Biochemist: The target is a ubiquitin-like domain-containing protein from Paramecium sonneborni, possibly just one domain of it.

Its sequence: MNQNITLLISCQEKGKIYNIEIDADSLVEELIAEFTELLNASNQSVSFLYHQRRLEPKQSFRSQGVVKGSQLELILKHHGGYIIFNQNE

The starting antibody Fv: VH: QVQLVESGGGSVQPGRSLRLSCEASGFTISSGSAHWVRQPPGKGLEWVSSIYLVFNLIAYADSVKGRFTISRDNARNSLYLQMNSLRLEDTAFYYCAKSPPFTGGSPGWLYYWGQGTLVTVSS VL: QSVLTQPPSASGTPGQRVTISCSGSSSNIGSMDVYWYQQLPGTAPKLLIYRNSNRPSGVPDRFSGSRSGTSASLAISGLRSEDEADYYCAAKDSSLPGRAVFGTGTKVTVL

Backbone model:
């Protein structure tokens, strides 16, 4: 039985709080990808903190102790101008 | 091969309802974003609705809010648009569009498009 | 609901350069990436430029995009008869999470 959990996600940089519902067995990287698209953060790094620890993208929310009502902090880190990538940019 | 196929269009009178379907093949629609975009014949593109599939964020254009409902069925690999209280100005080709599977560095957003299905609202 | 403004038409002769402007506001182009779509007659739109200036695989390098302030531009160099199509800019809009907006569209004619 697959049950969704409600999370609060705060983003201090944007001054916004998101109330979302997800499957706790989803990988953290899936949420990272959707927030990257939503926030247009393609030249930034999106990550989540839970109890001041960064959630590992390749693991689920459940395996990292995230439960219904948990509060996560969304962190945006700007990477533009630091490394010149040897690709189309 | 990736494909999106819309269906469910047709001719209806104002005030009636239609349900559009968009069936995906070559990938699953369980994550990323999925969208409906419409185009009145001979006119420009207009965004209608989006769903972010992992965290279930849904957005609607003001012109359709309260009348249209976007939804999905992961088991059928399908996206839907329930259109209630149809108006003359809803006459358009309706396209579904989908972001590619997340793999980092991808184009994202409105990347894959179906061929559209025509909805005609007339008395 | 807001819309991005494009010129209704643009034209050139084969080999020339055509540019298409796209004008928005601080809530869309001013803060969000710009995407461009090509729509050949009777077909679905096709992604041409993503995240302001990047080309997907299969799009010729004679198509280029840029963004500055609240405006964006698509350029078609080496214009060819097959480029005759409608072109749309699009962006997300920060006024509501998940909101998007398209440009009014530009018909490119090859003379």

Where is the site?

Structural biologist: It covers an acidic helix, from target E30 to L38, with neighbouring strands and loops. All structures and outcomes here are computed, not measured, with each effect drawn from comparing predicted interfaces. Numbering is sequential along each chain. Binder residues carry VH or VL, and the rest are the target's.

Biochemist: Does VH V54->T raise, lower or preserve binding?

Structural biologist: It preserves predicted binding. Threonine keeps valine's contacts with target E30 and E34, reaches I22 and adds a hydrogen bond to E34. That bond may only repay the cost of taking a hydroxyl out of water. The starting Fv remains the working design.

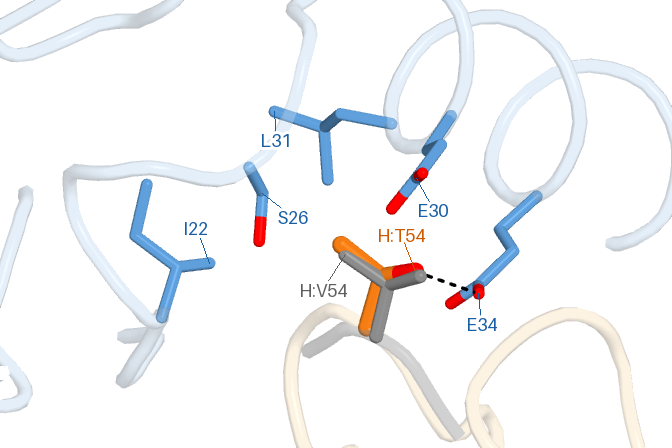
VH V54->T near target I22, E30 and E34, with the old side chain gray, the new one orange and target residues blue. Throughout, dashed lines are the polar contacts of just the one model drawn; the text counts only contacts that most of the models share.

Biochemist: Does VH S31->K/VH G32->Y/VL K92->N weaken or strengthen binding?

Structural biologist: It weakens predicted binding greatly, leaving no reliable pose. Beforehand, VH S31 grazes target E34, the VH G32 backbone hydrogen-bonds to it, and VL K92 contacts E37 and L38. Tyrosine may not fit in glycine's place, but the three effects cannot be separated.

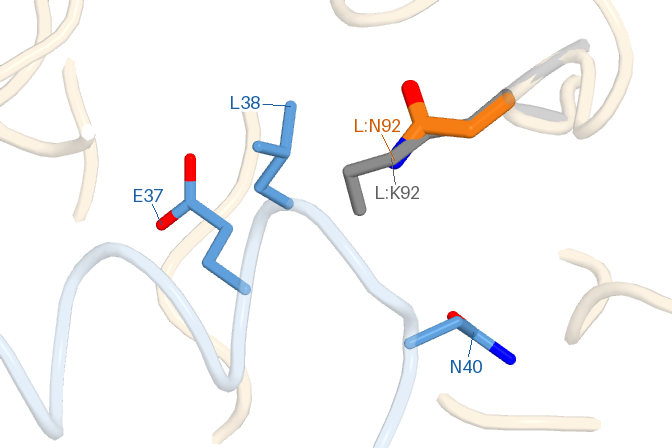
VL K92->N, overlaid on the earlier pose, near target E37, L38 and N40.

Biochemist: Predict the effect of VH S33->D/VH Y52->D/VL G98->H on complex formation.

Structural biologist: It is predicted to be strongly disfavoured, with no dependable placement. VH S33 normally hydrogen-bonds to target E37, VH Y52 rests against E34, E37 and L38, and VL G98 skims L38. Two new carboxylates would plausibly repel those glutamates.

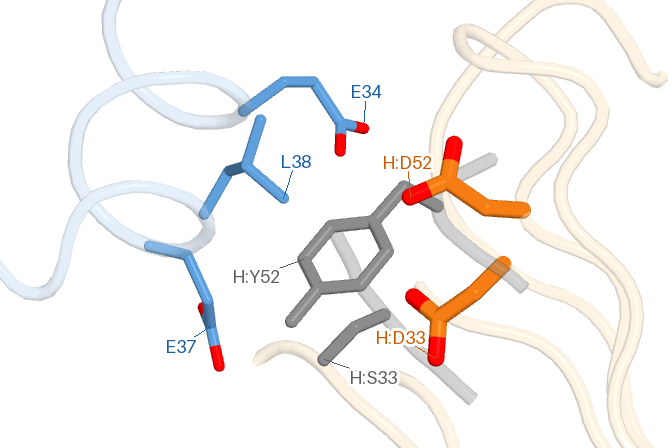
VH S33->D/VH Y52->D beside target E34, E37 and L38.

Biochemist: Tell me whether VH F55->R binds better or worse than the working design.

Structural biologist: Far worse, in the prediction. Phenylalanine nestles among target I20, L31, E34 and F35, while the mutant finds no convincing pose. This largely hydrophobic patch probably cannot accommodate a buried charge.

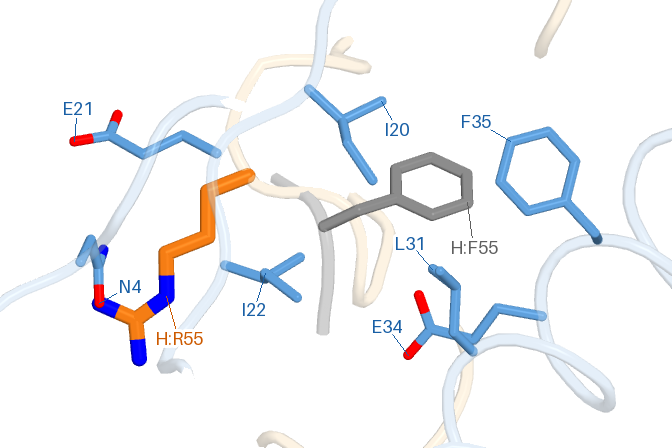
VH F55->R, overlaid on the earlier pose, near target I20, L31, E34 and F35.

Biochemist: Does VH G32->N/VH G108->I raise, lower or preserve binding?

Structural biologist: It lowers predicted binding sharply, and the pose becomes uncertain. VH G32 bonds to target E34 through its backbone, and VH G108 brushes E37. Either position may lack room for a side chain.

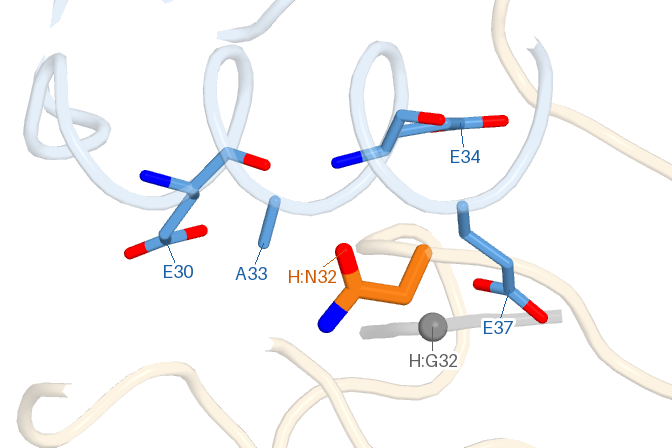
VH G32->N beside target E30, A33, E34 and E37.

Biochemist: Does VH Y52->F weaken or strengthen binding?

Structural biologist: It strengthens predicted binding, and this mutant becomes the working design. The ring still lies against target E34, E37 and L38, though VL K92 loses its hydrogen bond to the E37 backbone. The contacts don't explain the gain; perhaps the ring is easier to bury without its hydroxyl.

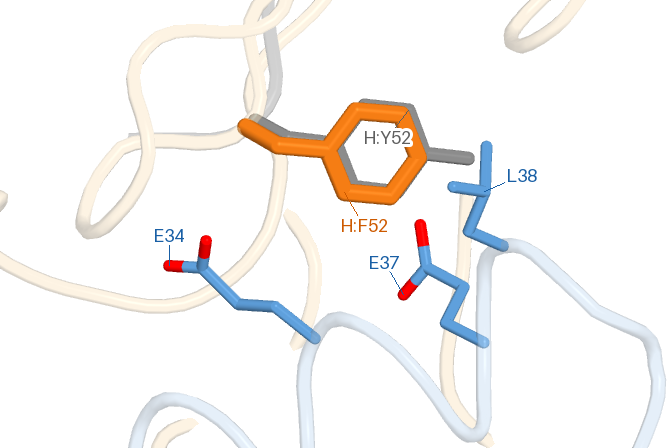
VH Y52->F against target E34, E37 and L38.

Biochemist: What should VH F102->Y/VL S95->K do to complex formation?

Structural biologist: It is predicted to have little effect, so neither mutation is kept. Either ring at VH 102 touches target E29 and A33, and VL 95 makes no lasting contact before or after. VL K92 trades packing against E37 for a hydrogen bond.

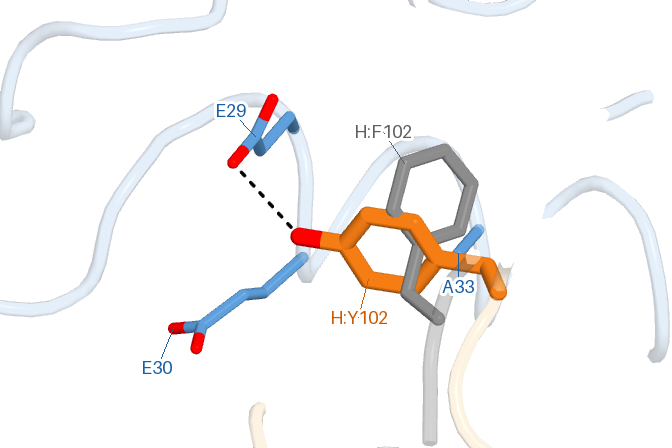
VH F102->Y near target E29, E30 and A33.

Biochemist: Is binding better or worse with VL K92->Q?

Structural biologist: Neither; modelled binding looks about equal. Lysine's packing against target E37 gives way to a hydrogen bond from glutamine to that residue's backbone, apparently an even exchange. The working design stands.

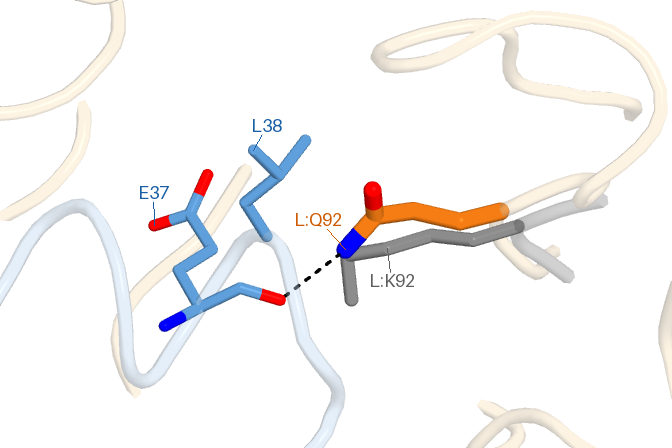
VL K92->Q beside target E37 and L38.

Biochemist: Indicate whether VH F55->M/VH F102->Y raises, lowers or preserves binding.

Structural biologist: It raises predicted binding greatly, and both mutations carry forward. Methionine retains the contacts with target I20, L31, E34, F35 and L38, and gains a backbone-to-backbone hydrogen bond with E21. Its flexibility may let the loop settle against that strand. VH Y102 keeps A33 but loses E29. Tyrosine made little difference in its earlier pairing, which points toward methionine without isolating it.

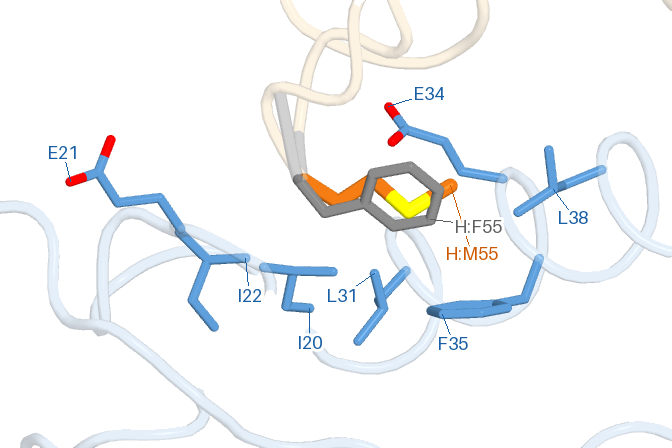
VH F55->M among target I20, E21, L31, F35 and L38.

Biochemist: Does VH V54->L/VL D33->L weaken or strengthen binding?

Structural biologist: It weakens computed binding. VH L54 reaches target I22 but stops packing against E34. VL L33 touches N40 and S42 but loses the backbone hydrogen bond to N40, and VL R51 loses its bond to S42. The added packing may not cover those losses.

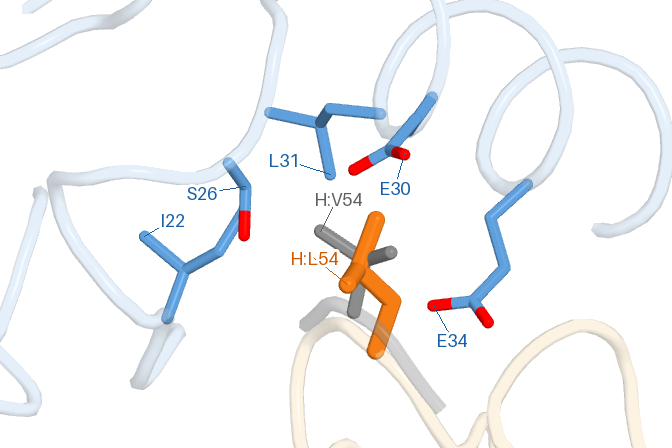
VH V54->L near target I22, E30, L31 and E34.

Biochemist: Predict how VH S31->T/VL D33->Y/VL K92->Q affects complex formation.

Structural biologist: It is predicted to be favoured, and all three join the working design. VH T31 touches target E30, as serine did. VL Y33 extends beyond aspartate's N40 contact, lying against N40, S42 and E89 and hydrogen-bonding to their backbones. VL Q92 bonds to the E37 backbone, while VL R51 loses its S42 bond. Tyrosine's reach is a plausible contributor, though its share is unresolved.

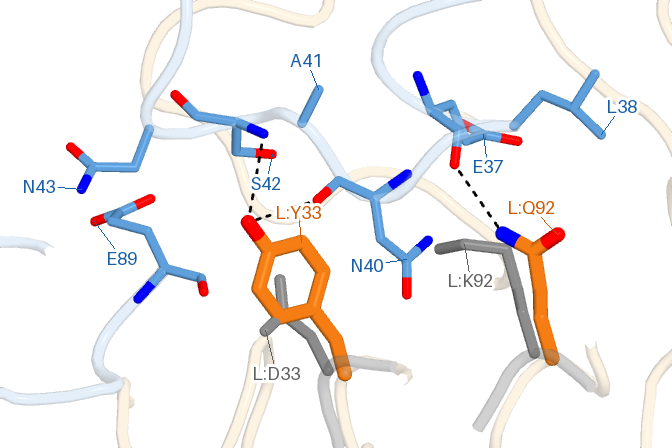
VL D33->Y/VL K92->Q near target E37, N40, S42 and E89.

Biochemist: Does VL Q92->G/VL S94->D leave binding better or worse?

Structural biologist: Worse, as modelled. VL D94 forms salt bridges with target K14 and K16, where serine hardly reached K16. But glycine gives up the E37 bond, VH W109 loses its own bond to E37, and VL Y33 loses those to the N40 and S42 backbones. The salt bridges seem insufficient compensation.

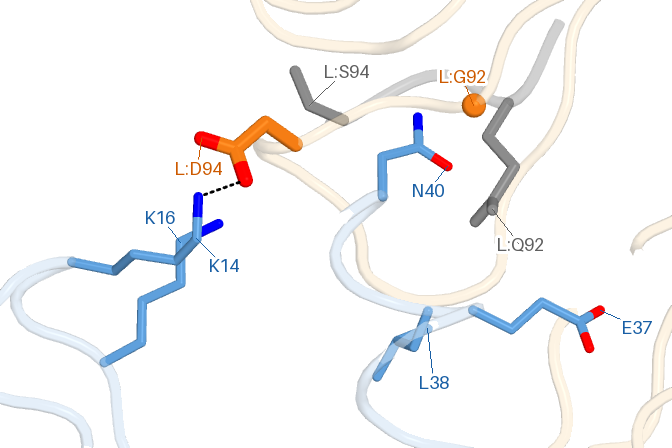
VL Q92->G/VL S94->D near target K14, K16 and E37.

Biochemist: Is binding raised, lowered or preserved by VH V54->I/VL Y33->G?

Structural biologist: Preserved, by prediction, so the working design stays. Isoleucine adds target S26 and L31 while holding E30 and E34. Glycine sheds tyrosine's network, but VL S31 now hydrogen-bonds to N40 and VL R51 to S42. These gains may compensate, or tyrosine may matter less than its contacts suggest.

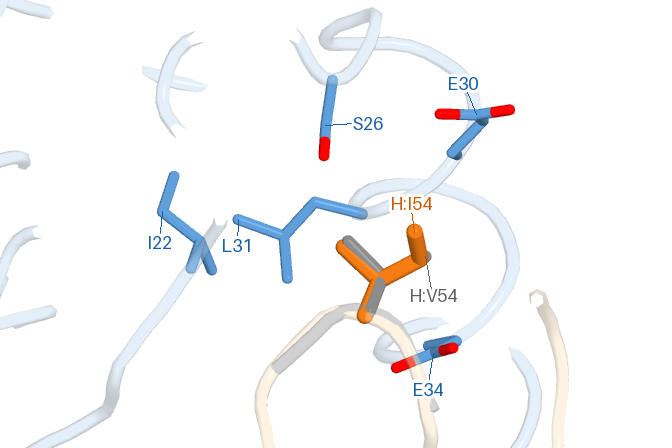
VH V54->I near target S26, E30, L31 and E34.

Biochemist: Does VH L53->I/VH V54->L/VL R51->T weaken or strengthen binding?

Structural biologist: It weakens expected binding. Both VH positions keep their backbone bonds to target E34, and VH L54 adds I22, S26 and L31. However, VH F52 stops touching E34, VH N56 loses its bond to the E21 backbone, and VL T51 scarcely reaches S42, where arginine rested. Leucine at VH 54 appears in a second setback and may displace the loop, though neither mutant isolates it.

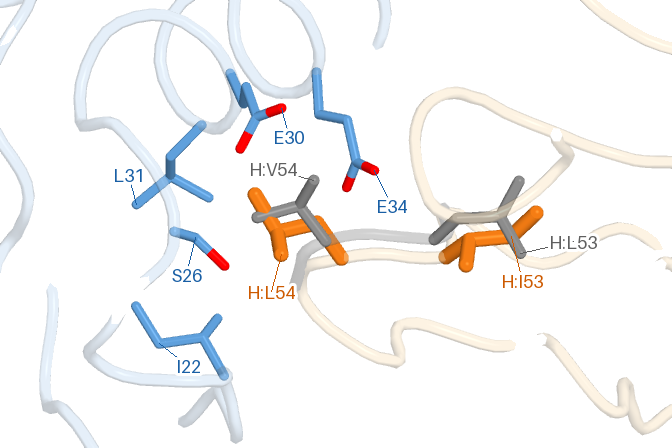
VH L53->I/VH V54->L near target I22, S26, E30 and E34.

Biochemist: What is the forecast for complex formation with VH L53->H/VH N56->S?

Structural biologist: It is predicted to be heavily disfavoured, and no trustworthy pose emerges. The VH L53 backbone ordinarily bonds to target E34, and VH N56 to the E21 backbone. Serine may fall short, or histidine may unsettle the loop.

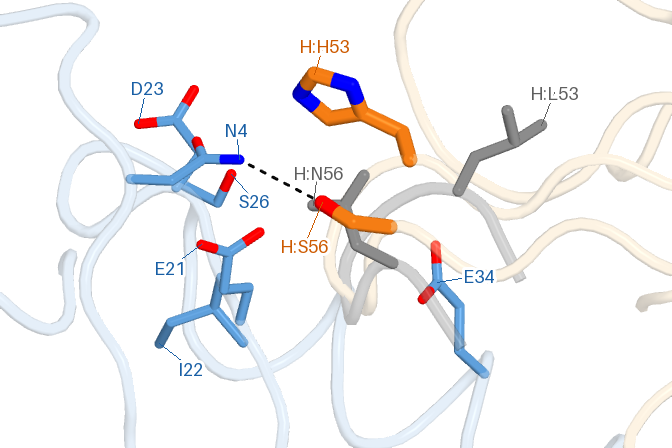
VH L53->H/VH N56->S near target E21, I22 and E34.

Biochemist: Tell me whether VH F52->L/VH L53->R/VL Q92->R binds better or worse than the working design.

Structural biologist: Far worse, the prediction says, with the pose unresolved. The mutations remove the ring lying against target E34, E37 and L38, and put arginines at positions that hydrogen-bond to E34 and E37. Opposite charge evidently is not enough here, though no single mutation can be blamed.

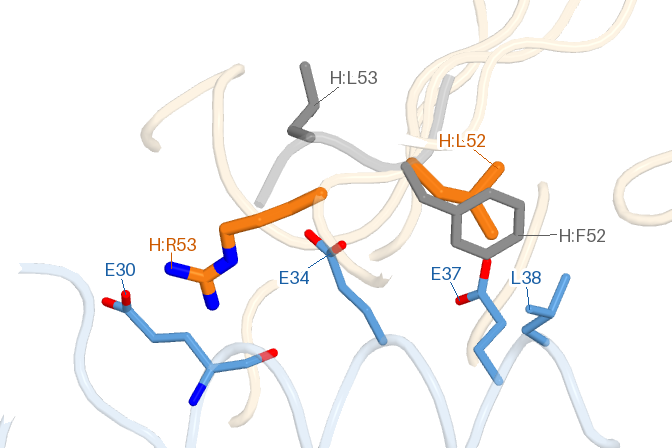
VH F52->L/VH L53->R, overlaid on the earlier pose, near target E30, E34, E37 and L38.

Biochemist: Which design is best overall?

Structural biologist: The one carrying VH S31->T/Y52->F/F55->M/F102->Y and VL D33->Y/K92->Q. It is predicted to bind far better than the start, with a confidently modelled interface.

Its sequence: VH: QVQLVESGGGSVQPGRSLRLSCEASGFTISTGSAHWVRQPPGKGLEWVSSIFLVMNLIAYADSVKGRFTISRDNARNSLYLQMNSLRLEDTAFYYCAKSPPYTGGSPGWLYYWGQGTLVTVSS VL: QSVLTQPPSASGTPGQRVTISCSGSSSNIGSMYVYWYQQLPGTAPKLLIYRNSNRPSGVPDRFSGSRSGTSASLAISGLRSEDEADYYCAAQDSSLPGRAVFGTGTKVTVL

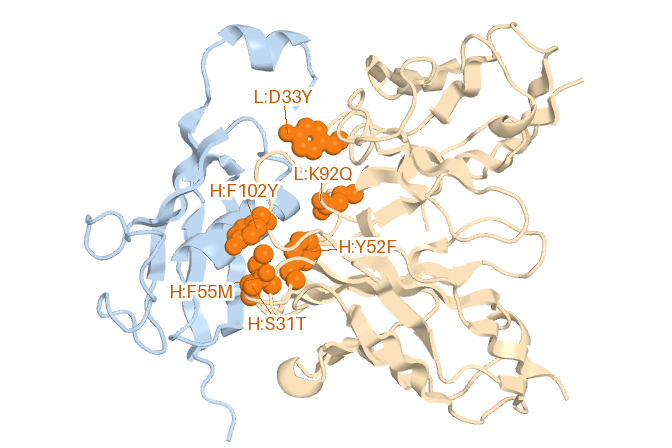
The whole final complex, with the target pale blue, the binder pale orange and side chains that differ from the start as orange spheres.

Biochemist: What does this target want from a binder?

Structural biologist: The predictions favour hydrophobic packing around a hydrogen-bonded helix. Target E34 is held by the backbones of VH G32 and VH 53 to 55, and E37 by VH S33, VH W109 and VL Q92. They favour phenylalanine at VH 52 and, alongside VH Y102, methionine at VH 55 in the hydrophobic patch, with VH L53 and VH N56 retained. Beta-branched residues appear to suit VH 54. Lysine or glutamine serves at VL 92, and tyrosine at VL 33 covers the target's N40 loop, though it may be replaceable.

They argue against arginine at VH 55. With less certainty, since these mutations came in combinations, they also discourage acids facing the helix's glutamates, larger residues at VH G32 and VH G108, leucine at VH 54, and new salt bridges gained at the expense of the E37 hydrogen bonds.